# Mutations in a minibinder against tyrosine recombinase XerD

The target is the tyrosine recombinase XerD from Clostridium.

Target sequence: MQSNKTCPLVEQYLDYLLIIKNRSENTILEYRTDLLMFFSYIIKLRNINIVDINFEQVNLEFIKSITLQDMYSFISYCQKSLNASAGTRARKIVSIRQFWKYLKTKAHVIENNIAEELETPKLPKRIPKYLNLEESVRLLLE

Starting binder sequence: MIIDLENFNEAAFERLDDELAERMEAGLSEASSSSDKDAVHDRYFDANMDLLDIRDAAQRLAQ

A model of the two together, with the target as the first chain:
Amino acid sequence: MQSNKTCPLVEQYLDYLLIIKNRSENTILEYRTDLLMFFSYIIKLRNINIVDINFEQVNLEFIKSITLQDMYSFISYCQKSLNASAGTRARKIVSIRQFWKYLKTKAHVIENNIAEELETPKLPKRIPKYLNLEESVRLLLE
Amino acid sequence: MIIDLENFNEAAFERLDDELAERMEAGLSEASSSSDKDAVHDRYFDANMDLLDIRDAAQRLAQ
């Protein structure tokens, strides 16, 4: 799928996470994957029959052209076409929200953060995985 | 933090991933302002990155 990784604003954001937030490279790769999947989806939506994705086109003007509806469309695609779990969809939503927040508050290249209106959907109710919940909660919150 | 990296497997990761998402949704339900919702998302982001770092460390130990 991915043929070219030239997207300077995404790479600047990931460097910020790596260097300033002191995260592992594999963690950064997970968020990179989320963002590139999102941009790949939008590119394919706008260019029917595209064979080879070139992320060079993901420049500031492309980013500014993205709408809240585009974001929800991607999340719906993840649910319906990729069978992504609610947890996976929540992370993809946060990946998008935090990138736009970075563009506004740290990089100062956008004036409006449309992603701050992007909401995380309600999760399915828990069923039979209650065992060891206390141990799991302890691990997360310390 | 008390995590047994040698026994941290994909099932444990999935349970914790689901728990983080559930806690974020609960926090969003209780939030009343845009600023409060933003803080809830920030906490999830940091916790999720911690969880991913832990999985990475566990995978390195598994060789």

All structures and effects on binding described here are computed predictions, not measurements.

1. The binder mutations A21G/H41Y are predicted to be advantageous, and this variant becomes the working design. In helix 2, Y41 gives up the histidine's hydrogen bond to target R97 but packs against both R97 and T120. In helix 1, G21 loses the alanine's faint contact with target G87 and A90, while binder M24 leaves target V94. The larger ring may cover the surface better, though neither mutation is tested alone.

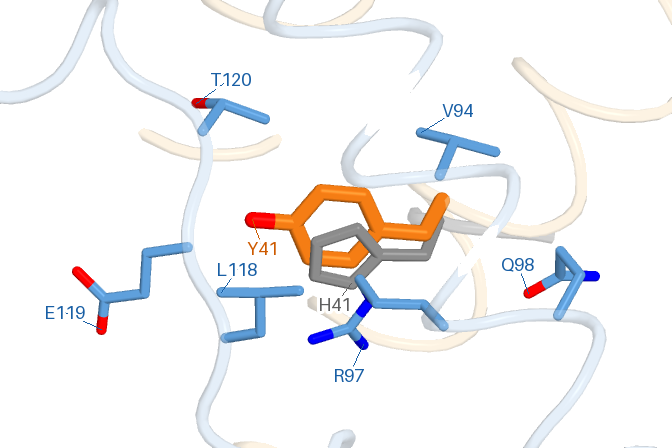
H41Y, with the old side chain in gray, the new one in orange, and target V94, R97, Q98 and L118 to T120 in blue. Each close-up shows one of several predicted models, with close polar atoms joined by dashes; only those that persist from model to model count as bonds in the text.

2. With D46E in helix 2, the modelled interaction gets stronger, and the mutation is kept. The aspartate forms a salt bridge with target K21, whereas the longer glutamate also reaches R23, which plausibly explains the gain. The pose shifts as well: binder M24 meets target A90, binder K37 pairs with target E119, and binder Y41 hydrogen-bonds to the backbone of target T120.

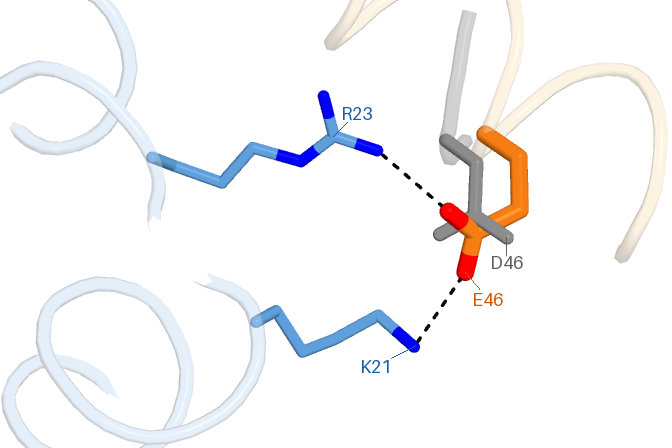
D46E beside target K21 and R23.

3. F45R in helix 2 is predicted to be severely damaging and is discarded. The phenylalanine sits against target L17, Y31, V94 and Q98, and with arginine the binder cannot be placed reliably. This largely nonpolar patch probably accommodates a charged group poorly.

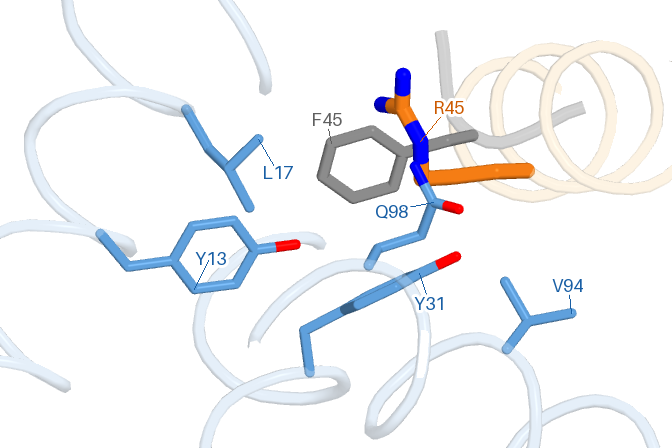
F45R among target Y13, L17, Y31, V94 and Q98.

4. For D53Y in helix 2, predicted binding is far weaker, so D53 stays. The aspartate forms a salt bridge with target R23 and hydrogen bonds with S24 and T27, involving both side chains and backbone. The variant has no dependable pose, suggesting that a bulky neutral ring cannot stand in for the compact carboxylate.

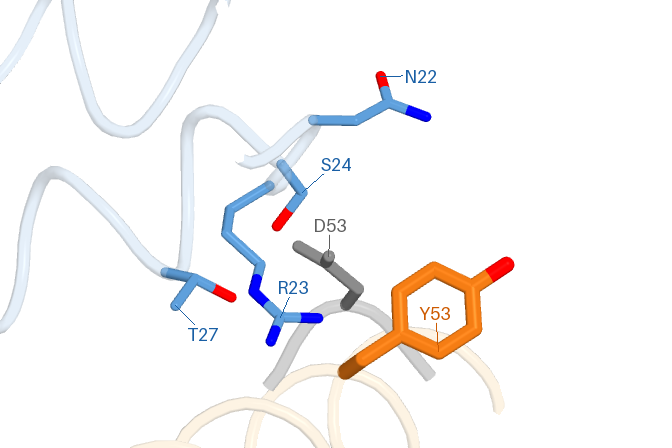
D53Y with target N22, R23, S24 and T27.

5. K37Y/M49L, both in helix 2, leaves predicted binding essentially unchanged and is not adopted. Y37 replaces a salt bridge to target E119 with a hydrogen bond and packing, while L49 keeps target K21, R23 and Y31 but loses T27. Binder L16, D17 and D18 gain contacts with target S136, R91 and G87, respectively, and binder Y41 loses its bond to the target T120 backbone. These changes may offset one another.

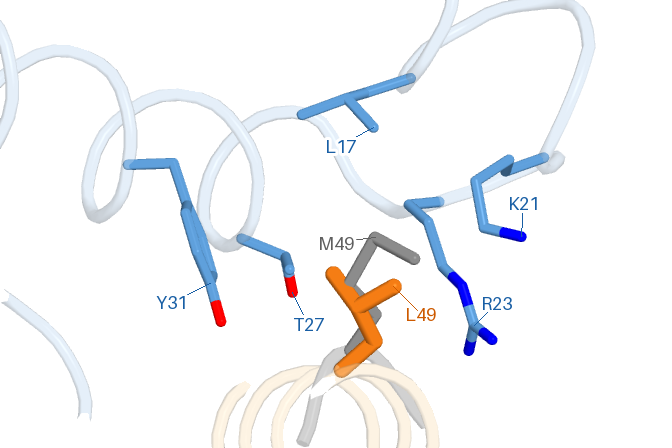
M49L with target L17, K21, R23, T27 and Y31.

6. Y44L in helix 2 is far inferior by the score and is rejected. The tyrosine lies against target R91 and V94, but leucine reaches only V94. Binder M49 also loses target K21, and a new salt bridge from binder D17 to target R91 does not compensate. A broad ring along the arginine side chain appears to be important.

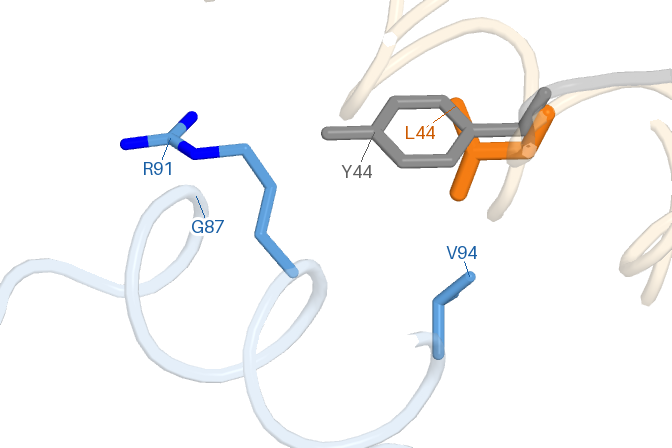
Y44L near target G87, R91 and V94.

7. With Y44A/D56N in helix 2, predicted binding is greatly reduced, and the working design stands. No reliable pose remains to compare with the packing of Y44 on target R91 and V94, or the hydrogen bonds of D56 to target S24 and N26. Given variant 6, losing the ring could be enough, so the effect of D56N is unresolved.

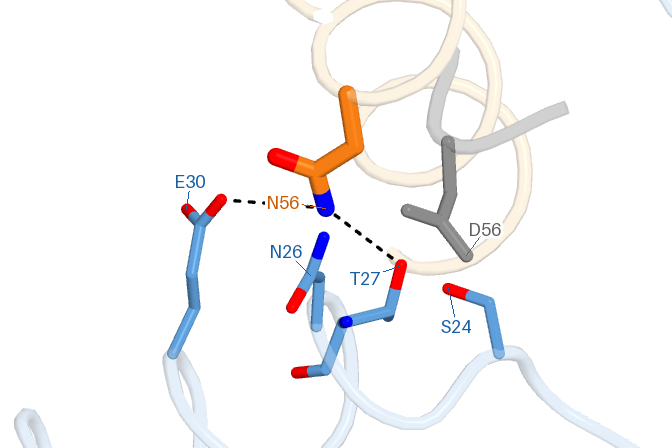
D56N with target S24, N26, T27 and E30.

8. E25D in helix 1 is predicted to be tolerated, without a gain, and is not carried forward. The glutamate has no persistent target contact in the working design, whereas the aspartate rests against target L123. Binder S29 and Y41 add contacts with target K122 and T120, but binder M24 and M49 lose target A90 and K21, apparently an even trade.

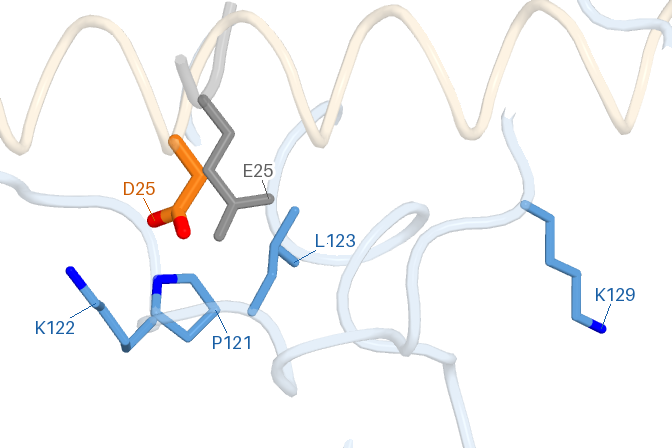
E25D near target P121, K122, L123 and K129.

9. D53R makes the modelled interaction much weaker and is dropped. The aspartate's network with target R23, S24 and T27 gives way to an uncertain placement of the binder. Repulsion from R23 may contribute, but since neutral tyrosine is also damaging, the likelier common cause is replacing a small acid with a large side chain.

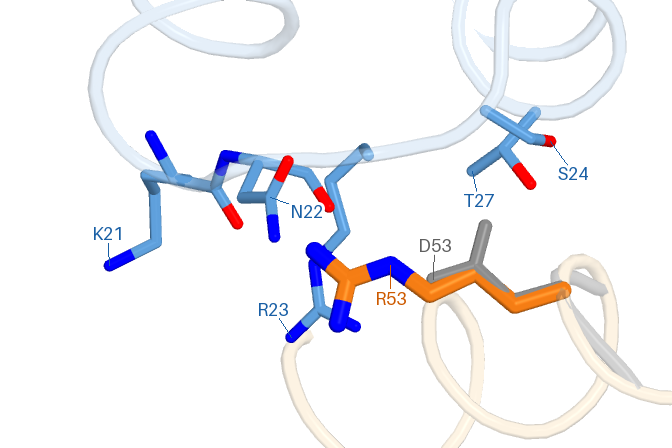
D53R laid onto the earlier design's pose, with target K21, N22, R23, S24 and T27.

10. After I2H, in the binder's N-terminal loop, predicted binding is about the same, and I2 is retained. The isoleucine only grazes target E142, and the histidine finds no lasting partner. Binder L16 and L20 gain packing on target V137 and L141 without evident benefit, suggesting that this region is peripheral.

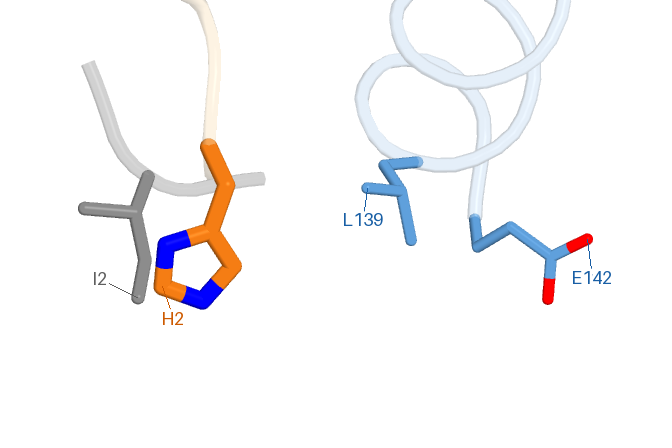
I2H near target L139 and E142.

11. D18N in helix 1 is superior by the score and joins the working design. The mutation removes a negative charge with little change in size. Neither residue holds a steady contact with the target in this comparison, so the contacts do not explain the improvement.

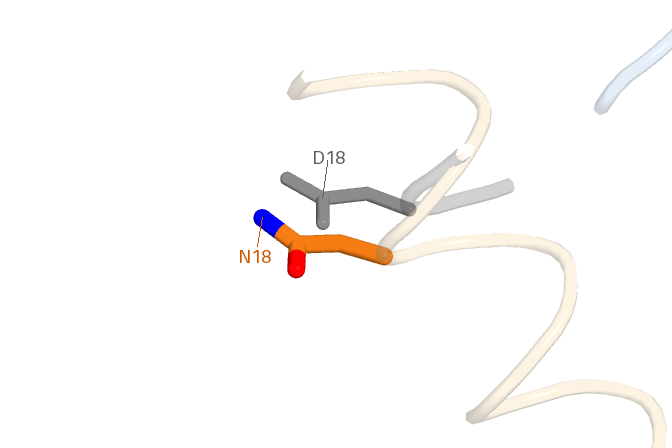
D18N, with no target residue close enough to be drawn.

12. With F45S, predicted binding is weaker, and the phenylalanine stays. Serine keeps contact with target Q98 but loses L17, Y31 and V94, although binder M49 now reaches target L17 and binder M24 meets target T120. The penalty is milder than for F45R, consistent with an underfilled nonpolar patch costing less than a bulky charge placed in it.

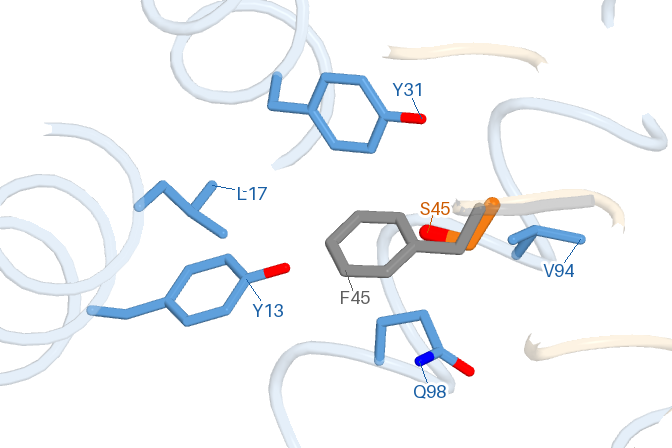
F45S among target Y13, L17, Y31, V94 and Q98.

13. I2Y/D56H is predicted to be highly damaging and is set aside. Y2 loses only a marginal contact with target L141. H56 still lies against target N26 but lacks the aspartate's hydrogen bonds to S24 and N26 and its packing on S24. Because position 2 tolerates histidine, D56H is the more likely cause, though it is not isolated.

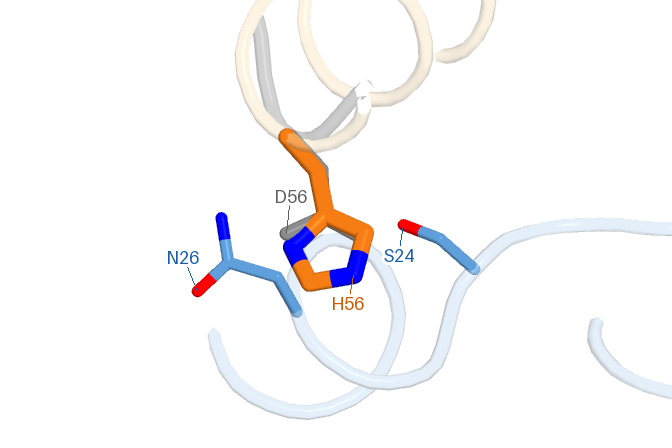
D56H beside target S24 and N26.

14. For L16Q in helix 1, predicted binding is effectively unchanged, and the working design keeps L16. The leucine just brushes target L140 and the glutamine makes no stable contact, so there is probably little hydrophobic packing to lose.

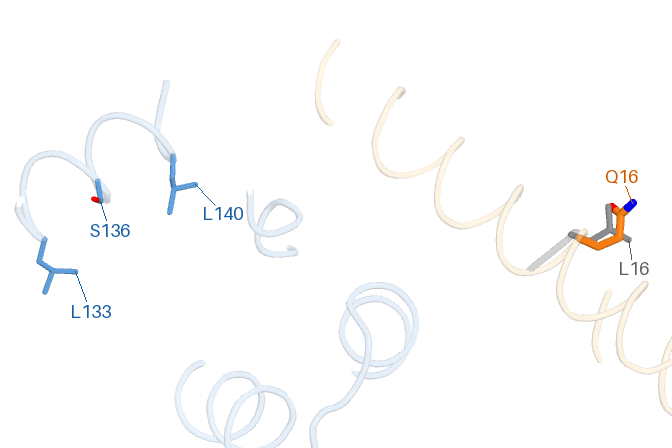
L16Q near target L133, S136 and L140.

15. F13Y/M49L improves predicted binding, and both mutations are carried forward. In helix 1, Y13 lightly touches target R91, where phenylalanine has no steady contact. L49 keeps target R23 and Y31 but gives up K21 and T27, and binder Y41 gains packing on target I93. M49L also occurs in the neutral variant 5, but with a different partner and background, so neither mutation can be credited alone.

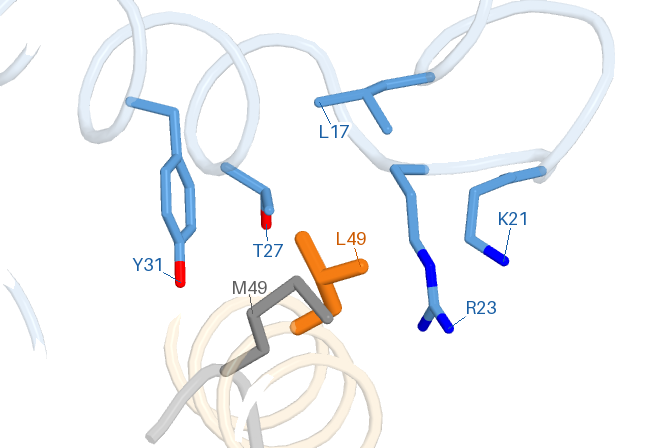
M49L with target L17, K21, R23, T27 and Y31.

16. With D17N in helix 1, the modelled interaction gets weaker, and D17 is retained. The aspartate only skims target G87 and T88, whereas the asparagine hydrogen-bonds to the G87 backbone. Binder Y13 gains a hydrogen bond to target R91, and binder L28 loses target T120. The contacts offer no clear explanation, although a negative charge near R91 may be useful.

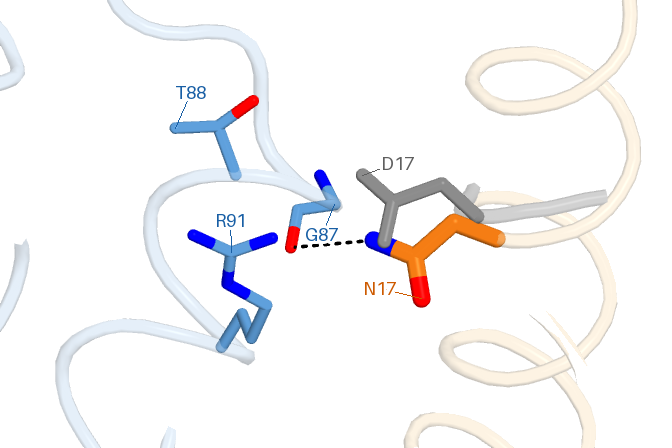
D17N, with the old binder laid onto the new pose, near target G87, T88 and R91.

17. Y13W/E46P sharply reduces predicted binding and is rejected. W13 loses the light contact with target R91, and P46 trades salt bridges to target K21 and R23 for a glancing contact with R23. The pose shifts, breaking the salt bridge from binder D38 to target K101 and the hydrogen bonds from binder Y41 to target T120. Proline probably distorts helix 2 as well as removing the charge, but tryptophan may contribute.

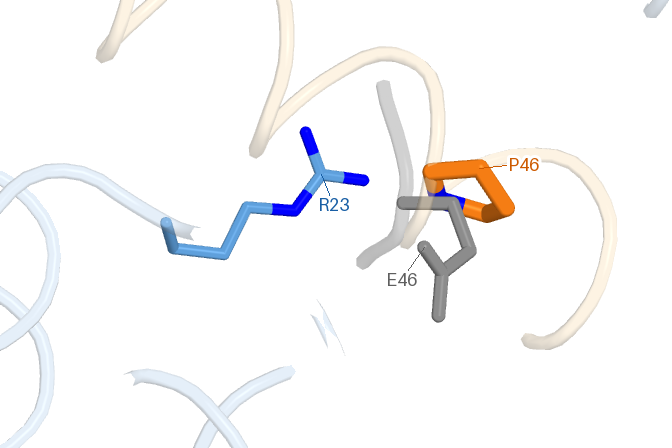
E46P, with the old binder laid onto the new pose, beside target R23.

The best design overall is variant 15, which carries F13Y/D18N/A21G/H41Y/D46E/M49L. Its predicted binding is far stronger than that of the starting design, and its interface is modelled with confidence.

Final binder sequence: MIIDLENFNEAAYERLDNELGERMEAGLSEASSSSDKDAVYDRYFEANLDLLDIRDAAQRLAQ

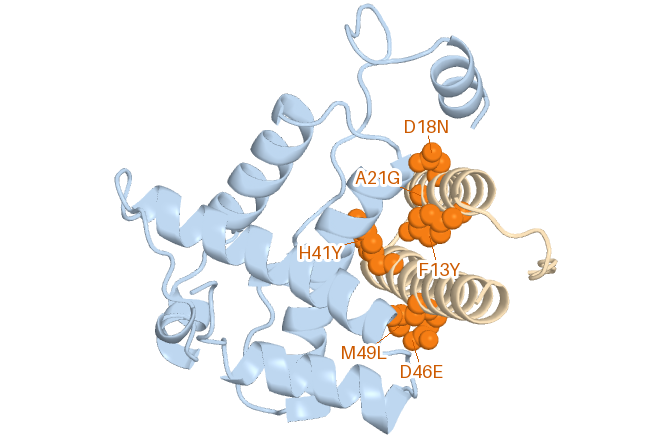
The final complex, with the target in pale blue, the binder in pale orange and the side chains that differ from the start as orange spheres.

The predictions favor a binder whose helix 2 carries the interface through aromatic side chains flanked by acids. Binder F45 covers target L17, Y31, V94 and Q98, and binder Y44 lies on target A90, R91 and V94. Binder Y41 adds packing on target I93 and R97 and hydrogen bonds to T120, while binder L49 and L52 supply nonpolar contact around target Y31.

Among the acids, the predictions favor glutamate at binder position 46 for target K21 and R23, aspartate at 53 for target R23, S24 and T27, and probably aspartate at 56 for target S24 and N26. Binder D38, D42, D50 and R55 form further modelled salt bridges but are untested. In helix 1, asparagine is preferred at 18, where it hydrogen-bonds to target S85 and G87 in the final model, and aspartate is preferred at 17. Binder positions 2, 16 and 25 appear more permissive. The predictions argue against removing the rings at 44 and 45, against bulky or positive residues at 53 and, less certainly, against histidine at 56 and proline within helix 2.